The surface this nanobody covers is a stretch of beta strands and neighbouring loops, where arginines and acidic side chains lie near a tryptophan and a valine. It belongs to an Activator of Hsp90 ATPase-like protein from Actinomycetes, and the sequence used may be just one domain. All structures and binding effects here come from computation, with nothing measured in the laboratory.

Target sequence: MSEVGRTQDVGYEVGVSKTFDATLDRVWQHLVSPAGFGTWVGAGARLPSGRGEQYQADDGTTGELRSLHTGDRIRATCRPPGWTHDTTIQLTVRPAAGDRTTVRLHQEWLADAHEREQQREHWRAVMARLEQDLSIPTTE

Starting nanobody: DVQLQASGGGSVQAGGSLRLSCVASQNLSSGYFMGWYRQVPGSQRERVALIKSGVARYAGSVEGRFTISRDNAKNSIYLQMNNLKPEDSAVYYCRADYDDDYWGQGTQVTVSS

A model of the two together, with the target as the first chain:
């Protein structure tokens, strides 16, 4: 049972994770590619080139890159479409047994339990789409 | 990149007050959340108070007793801690919404009964 996402007096957070049957390098390269970034952030969005630079997805999701550590983690703000406030998301990759990779997404500064549950379901769906992406053989 | 330095801890009797300070090495916009966490040895760090764009949020155990504030001109946040209780004893850390691994050094708060 995850402690992340329970009602906390300070604020609401959510965390989801999934272990992928793909190497860390392959998972990372997908996550930062236009196709992969579009999958987890929103179609049409591209990873900004530097800290403080903004991204925008076709559905109106917006955000700003806060930090990027190649092969490790990406931290950015995320304002989903129709929301009146930003949140902060962080996506982390870690090696797992059998040449697999665990990806964790953590989101902070949610306003209430409704936003938290909505985002939990959203990120779980994102993880399923990433799995579909990574099950396709690479042509590189 | 951003360094954080927390200070202001000490020993105090229950019912007393302390004011913690945290200075960032560079000016972060108010859109970065910043905050205070605390940790008792052997436990996970817990969130105490967060502030972003003038909006503050508190753990229920400290609400009404602690006040977080931010002074952008001094690149600082503060935690005013009133009516302290022995269960508030911990190492207090400050954090900025910049990088998950970027914690200031902690400052010890000890509340005796």
């Amino acid at each position: 049972m995850s402690e992340v996402g329970r009602t906390q007096d300070v604020g609401y957070e959510v965390g989801v994770s999934k272990t992928f049957d793909a190497t860390l390098d392959r998972v990372w390269q997908h996550l930062v590619s236009p196709a992969g970034f579009g999958t987890w952030v929103g179609a049409g969005a591209r990873l900004p080139s530097g800290r403080g630079e903004q991204y925008q997805a076709d559905d109106g999701t917006t955000g700003e890159l806060r930090s990027l550590h190649t092969g490790d983690r990406i931290r950015a703000t995320c304002r989903p479409p129709g929301w009146t406030h930003d949140t902060t998301i962080q996506l982390t990759v870690r090696p797992a047994a059998g040449d697999r990779t665990t990806v964790r997404l953590h989101q902070e500064w949610l306003a209430d339990a409704h936003e938290r549950e909505q985002q939990r379901e959203h990120w779980r769906a994102v993880m399923a789409r990433l799995e579909q992406d990574l099950s396709i053989p690479t042509t590189e | 990149d951003v360094q954080l330095q927390a200070s202001g801890g000490g020993s105090v009797q229950a019912g007393g007050s302390l004011r913690l300070s945290c200075v960032a090495s560079q000016n972060l916009s108010s859109g970065y959340f910043m905050g205070w966490y605390r940790q008792v040895p052997g436990s996970q760090r817990e969130r105490v108070a967060l502030i972003k764009s003038g909006v503050a949020r508190y753990a229920g155990s400290v609400e009404g007793r602690f006040t977080i504030s931010r002074d952008n001109a001094k690149n600082s946040i503060y935690l005013q801690m009133n009516n302290l209780k022995p269960e508030d004893s911990a190492v207090y850390y400050c954090r900025a919404d910049y990088d998950d691994d970027y914690w200031g050094q902690g400052t010890q708060v000890t509340v005796s009964s």

Residues are numbered sequentially along each chain, without an antibody scheme. Mutations are always in the binder, and each variant is built on and compared with the baseline, the best design so far.

In the binder's CDR3 loop, Arg95 forms a salt bridge with target Glu108 while lying near the like-charged target Arg75, and Tyr98 grazes target Arg66 and Arg75. What do R95G and Y98S do together?

Result: They are predicted to weaken binding greatly, and no reliable pose emerges. Losing the salt bridge, losing the ring or loosening the loop with glycine could each contribute.

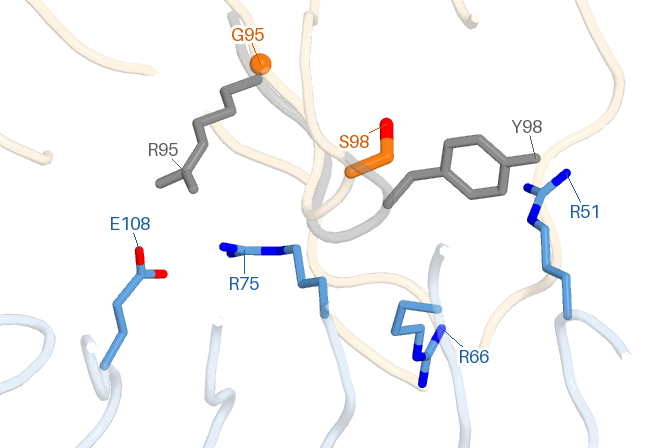
R95G and Y98S near target Arg66, Arg75 and Glu108, with old side chains gray, new ones orange and target residues blue. Dashes in these pictures mark polar contacts in a single prediction; the text goes by what most predictions agree on, which may be fewer bonds.

Arg57 in CDR2 rests against target Val10 and Trp109 and hydrogen-bonds to the backbone of target Leu110. How does R57V fare?

Result: Predicted binding weakens, and the binder's placement becomes uncertain. Short, branched valine may be a poor substitute for a long, positively charged side chain here.

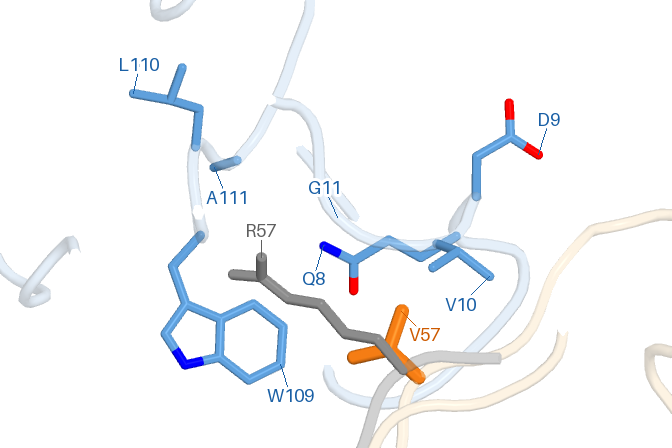
R57V beside target Val10, Trp109 and Leu110.

Phe33 in CDR1 lies against target Glu108 and Trp109. In CDR2, Lys52 contacts target Trp109 and hydrogen-bonds to the target's Asp86 backbone, while Tyr58 skims target Asp9 and Val10. What follows from F33I, K52M and Y58K?

Result: Predicted binding is about unchanged, so the starting design stays the baseline. Ile33 and Met52 touch only target Trp109, which binder Val55 now also reaches, and Lys58 remains peripheral. Nonpolar packing may offset the lost contacts.

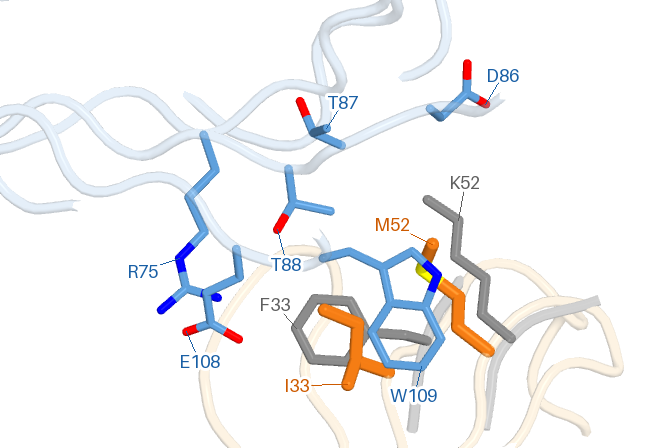
F33I and K52M near target Asp86, Glu108 and Trp109.

Tyr32 in CDR1 leans on target Arg66. What happens with Y32L?

Result: This mutation is predicted to weaken binding sharply, leaving no trustworthy pose. The flat ring may support the loop's shape or meet the arginine in a way leucine cannot.

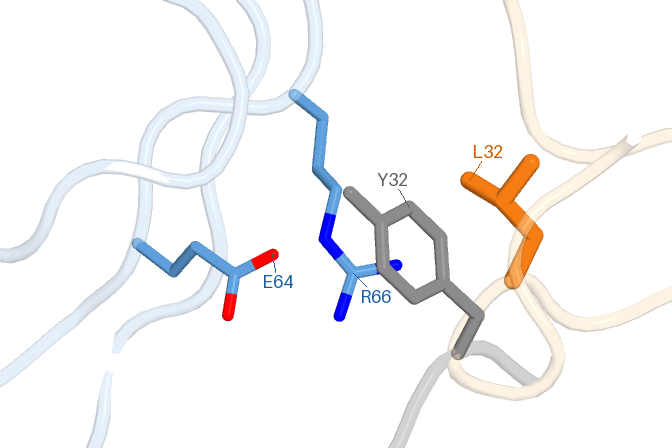
Y32L with target Glu64 and Arg66.

Binder Phe33 sits against target Glu108 and Trp109, whereas Asp101 in CDR3 has no lasting target contact. How do F33K and D101S compare with the baseline?

Result: The pair is predicted to strengthen binding and becomes the baseline. In a shifted pose, Lys33 forms a salt bridge with target Glu108 and still packs on Trp109, while Ser101 grazes target Arg75. Binder Tyr98 replaces Tyr32 against target Arg66. Lysine plausibly suits this spot by offering both a hydrocarbon stem and a charged tip, though the two mutations share the credit.

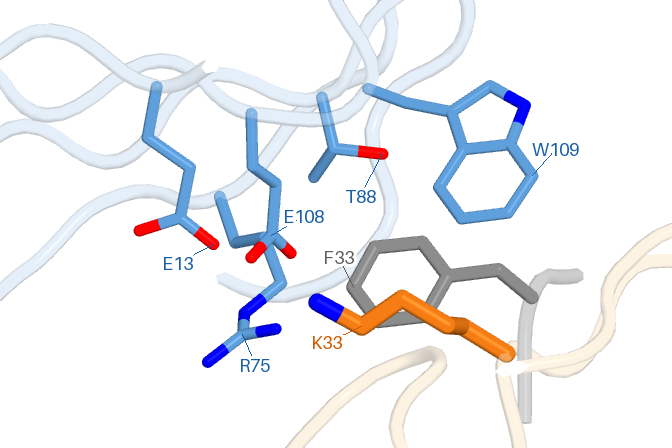
F33K near target Glu108 and Trp109.

In CDR3, Tyr98 now contacts target Arg66, and Ser101 lies at the edge of target Arg75. Asp99 makes a salt bridge with target Arg51 and a backbone hydrogen bond to target Ser67. What is the effect of Y98Q, D99S and S101E?

Result: Binding is predicted to weaken. Ser99 hydrogen-bonds through its backbone to target Ser67 and Arg75 but loses the salt bridge, and Gln98 and Glu101 make only glancing contact. The missing ring and ion pair probably outweigh contacts regained by binder Tyr32 and Arg95.

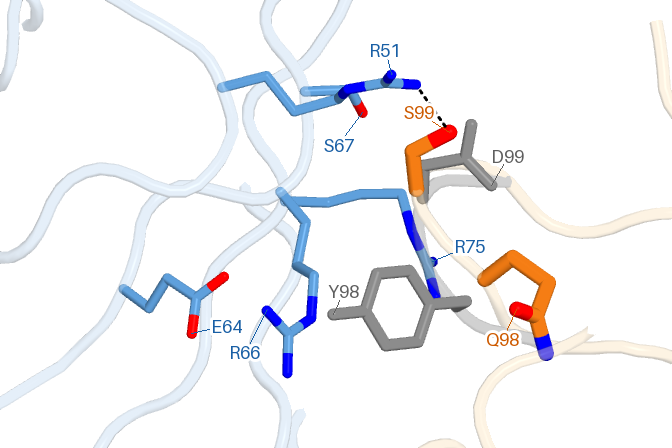
Y98Q and D99S near target Arg51, Arg66, Ser67 and Arg75.

Asp100 in CDR3 pairs with target Arg73, and Ser101 brushes target Arg75. Do D100S and S101N help or hurt?

Result: Together they are predicted to weaken binding. Asn101 gains a hydrogen bond to target Arg75, but Ser100 cannot keep the salt bridge, and binder Tyr98 leaves target Arg66. Those losses may exceed the gain.

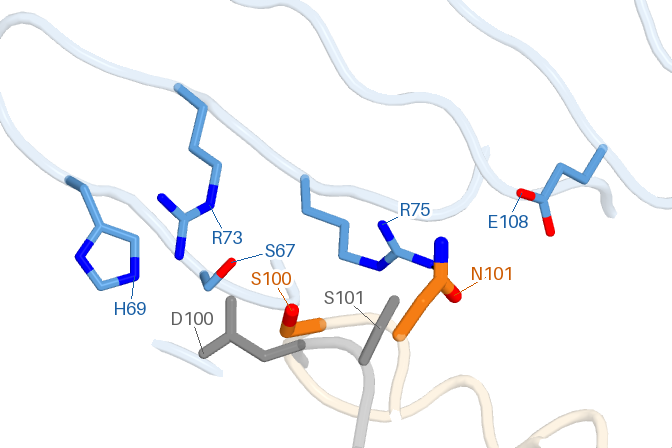
D100S and S101N beside target Arg73 and Arg75.

Binder Lys52 touches target Trp109, Arg57 holds its contacts with target Val10, Trp109 and the Leu110 backbone, and Ser101 just reaches target Arg75. What comes of K52N, R57K and S101N?

Result: This variant is predicted to strengthen binding greatly and is the new baseline. The pose moves, with Asn52 touching target Trp109 and hydrogen-bonding to the target's Asp86 backbone, and Asn101 bonding to target Arg75. Lys57 only skims target Val10 and Ala111, so the old arginine's contacts are dispensable here. Binder Lys33 switches its salt bridge from target Glu108 to Asp86. The compact asparagines may allow a better polar fit, but no single mutation can be credited.

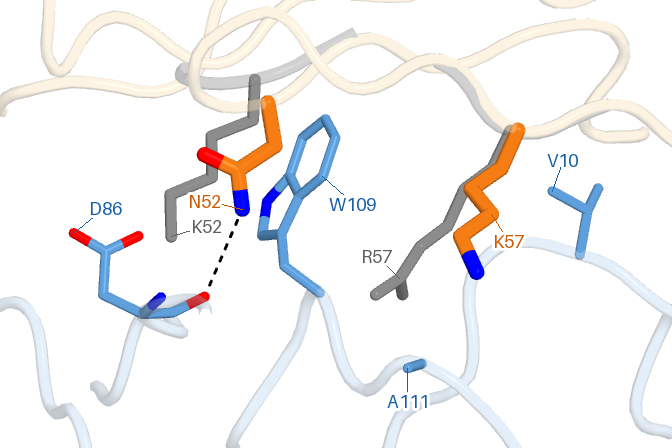
K52N and R57K near target Val10, Asp86, Trp109 and Ala111, with the old binder laid onto the new pose.

Gly31 in CDR1 makes faint contact with target Arg66. What does G31D do?

Result: Predicted binding falls steeply. Asp31 forms no salt bridge with the arginine, the pose shifts, and binder Gly60 loses its backbone hydrogen bond to target Asp9. The loop may need glycine's small size or backbone freedom.

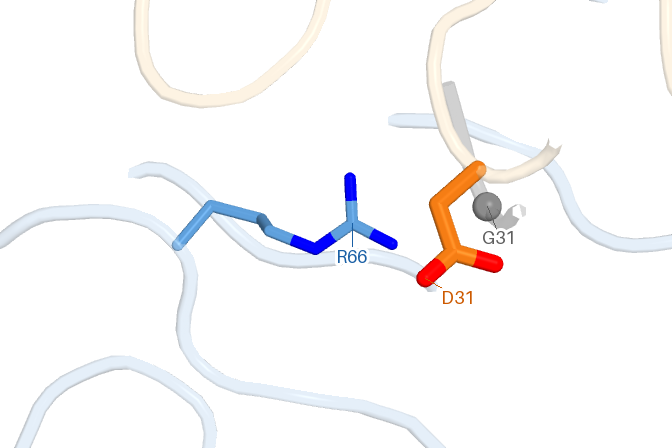
G31D beside target Arg66.

Binder Lys33 pairs with target Asp86, packs on target Thr87 and Trp109 and hydrogen-bonds to target Thr88. Asn52 contacts target Asp86 and Trp109, and Tyr98 lies on target Arg66 with its backbone bonded to target Arg75. How do K33R, N52Y and Y98P fare?

Result: They are predicted to weaken binding severely, and the complex cannot be placed with confidence. Larger side chains at 33 and 52 may crowd the site, while proline removes the aromatic ring and constrains CDR3.

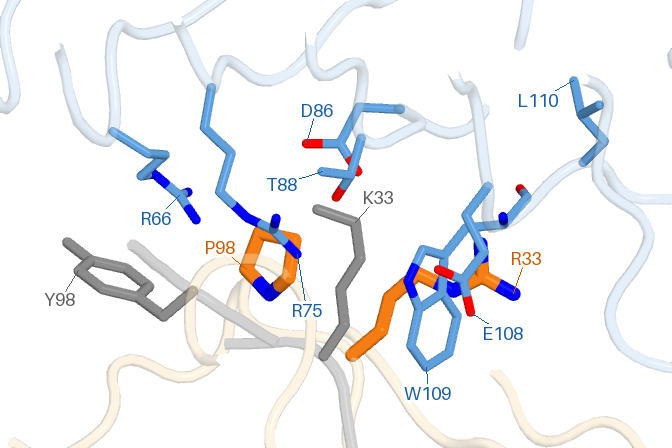
K33R and Y98P near target Arg66, Arg75, Asp86 and Trp109, with the variant laid onto the earlier design's pose.

Met34 in CDR1 has only marginal contact with target Trp109. What about M34L?

Result: It is predicted to strengthen binding and is carried forward as the baseline. Leu34 is just as marginal, and binder Lys33 and Asp97 each lose a contact with target Thr88. The contacts do not explain the gain, which might come from better packing within the nanobody.

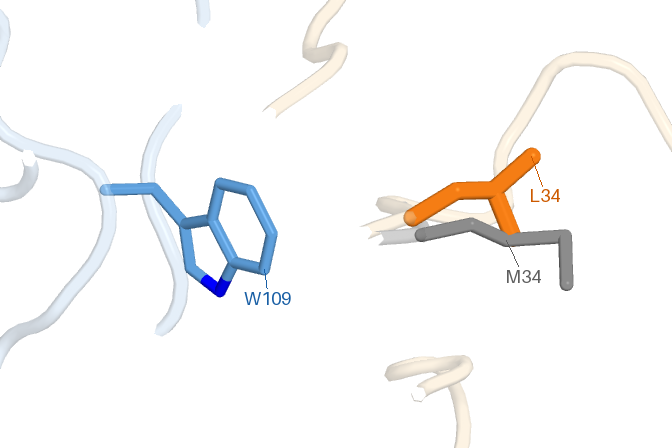
M34L near target Trp109.

Ile51 in CDR2 scarcely meets target Trp109, while Asp99 in CDR3 packs on target Arg66 and bonds through its backbone to target Ser67. What changes with I51T and D99L?

Result: The prediction is for weaker binding. Thr51 stays peripheral, and Leu99 keeps the old contacts and adds target Arg51, but binder Tyr98 loses its backbone bond to target Arg75. An acid may suit these arginines better than leucine does, or threonine may disturb the binder's own packing.

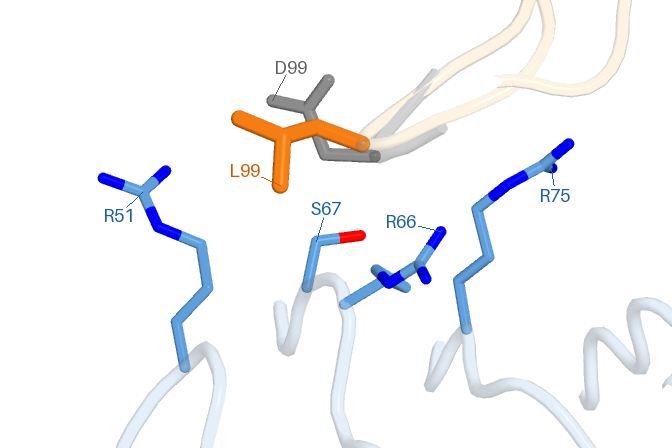
D99L among target Arg51, Arg66, Ser67 and Arg75.

Binder Tyr98 rests on target Arg66 and makes a backbone hydrogen bond to target Arg75. What does Y98Q do alone?

Result: It is predicted to weaken binding greatly, with no dependable pose. Glutamine could in principle make the same backbone bond, so the loss points to the ring, a broad face for arginine to lie against.

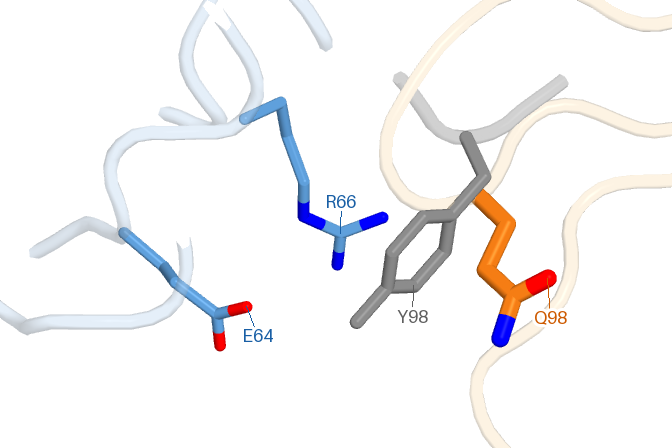
Y98Q with target Glu64 and Arg66.

Take the same Tyr98, in contact with target Arg66 and Arg75. How does Y98D compare with the baseline?

Result: Predicted binding is much weaker, and the pose is again unresolved. Opposite charge apparently cannot replace aromatic packing here, and nearby target Glu64 might repel an acid.

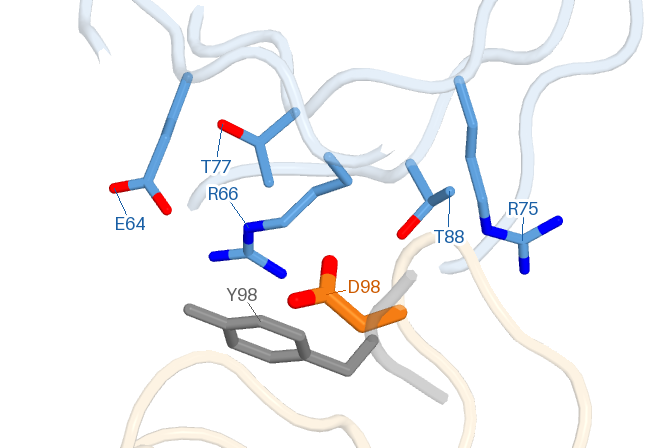
Y98D near target Glu64, Arg66 and Arg75, with the variant laid onto the earlier design's pose.

Ser53 in CDR2 grazes target Asp86. Asp97 in CDR3 forms a salt bridge with target Arg75 and hydrogen bonds with target Thr88 and Trp109, close to the like-charged target Glu108. What is the outcome of S53T and D97Y?

Result: A large loss of binding is predicted, and no convincing pose is found. Bulky, neutral tyrosine probably breaks the aspartate's polar network, although threonine may contribute.

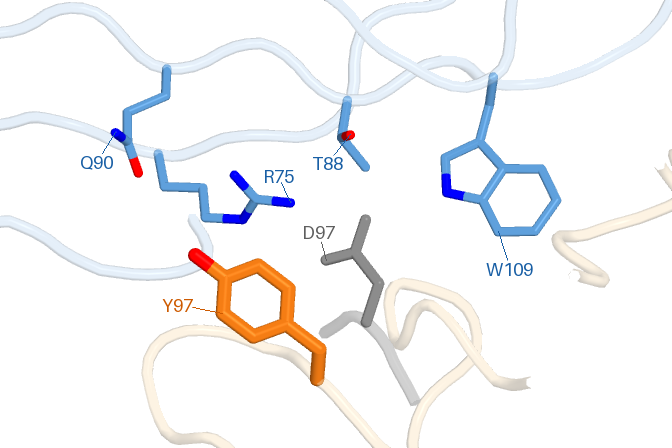
D97Y near target Arg75, Thr88 and Trp109.

In CDR2, Ser53 lightly touches target Asp86, while Tyr58 and Ala59 skim target Asp9 and Val10. What do S53H, Y58R and A59V bring?

Result: They are predicted to weaken binding markedly. The pose shifts, and none of the new residues holds a steady target contact. Binder Arg47 loses its hold on target Val10 and Gly11, and binder Asn52 leaves target Trp109. These peripheral positions may help set how the neighbouring residues sit.

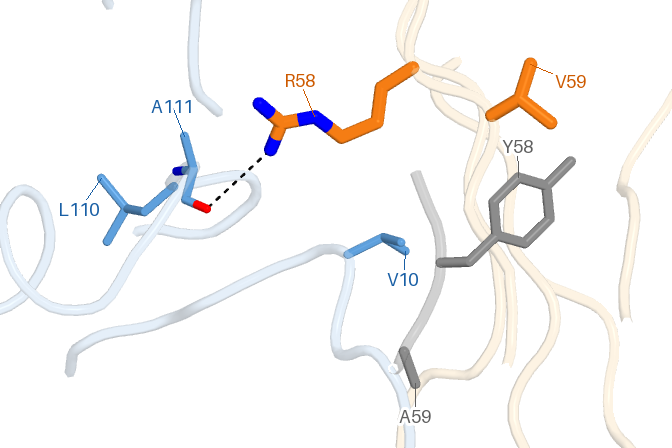
Y58R and A59V near target Val10, Leu110 and Ala111, with the old binder laid onto the new pose.

Binder Lys33 pairs with target Asp86 and packs on target Thr87 and Trp109, though it lies near the like-charged target Arg66. Tyr58 brushes target Asp9 and Val10. How do K33V and Y58V fare?

Result: Predicted binding drops sharply. Val33 keeps only target Trp109, Val58 remains peripheral, and binder Asn52 loses both its contacts. Valine likely lacks the reach and charge needed at 33, but the change at 58 may share the blame.

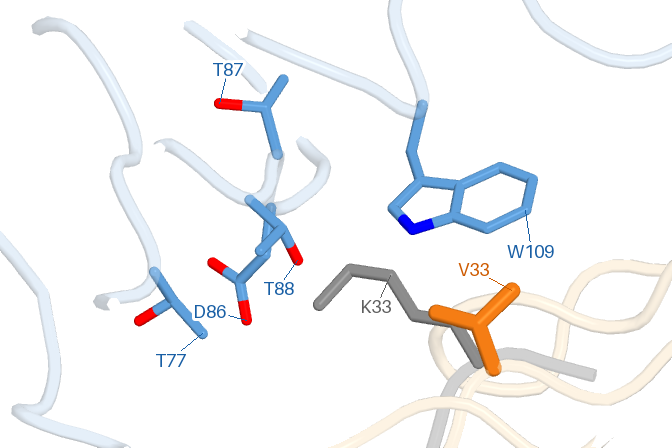
K33V near target Asp86, Thr87 and Trp109.

The best design overall is the baseline reached with M34L. It differs from the start by F33K, M34L, K52N, R57K and D101N, has a confidently modelled interface and is predicted to bind far more strongly.

Final nanobody: DVQLQASGGGSVQAGGSLRLSCVASQNLSSGYKLGWYRQVPGSQRERVALINSGVAKYAGSVEGRFTISRDNAKNSIYLQMNNLKPEDSAVYYCRADYDDNYWGQGTQVTVSS

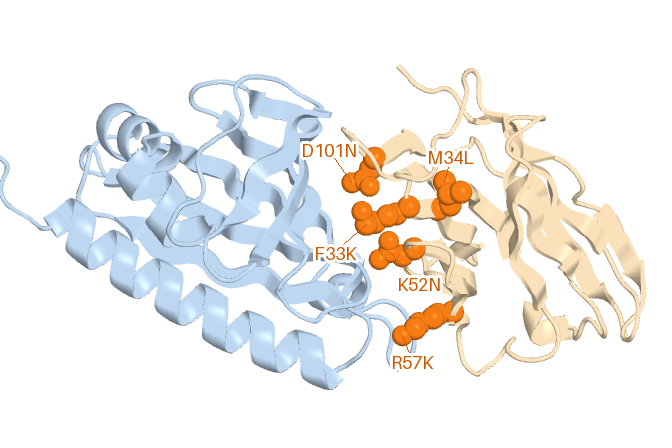
The whole final complex, with the target pale blue, the binder pale orange and side chains that differ from the start as orange spheres.

Around target Trp109 and Asp86, the predictions favor binder residues that combine packing with a polar tip: lysine at 33 and asparagine at 52, backed by Leu50 and with leucine at 34. Along target Arg66 and Arg75, they favor an aromatic ring at 98, aspartates at 97 and 99, and a hydrogen-bonding asparagine at 101. Binder Arg95 pairs with target Glu108, and framework residues extend the interface, with Arg47 on target Val10, Gly11 and Glu13, Gln44 on target Glu3 and Gly60 on target Asp9.

The predictions argue against replacing binder Gly31 with an acid, giving up the rings at 32 or 98, or putting valine at 57. With less certainty, because the mutations come in groups, they also disfavor removing the charges at 33, 95, 97, 99 or 100 and adding bulk at 52, 53 or 59.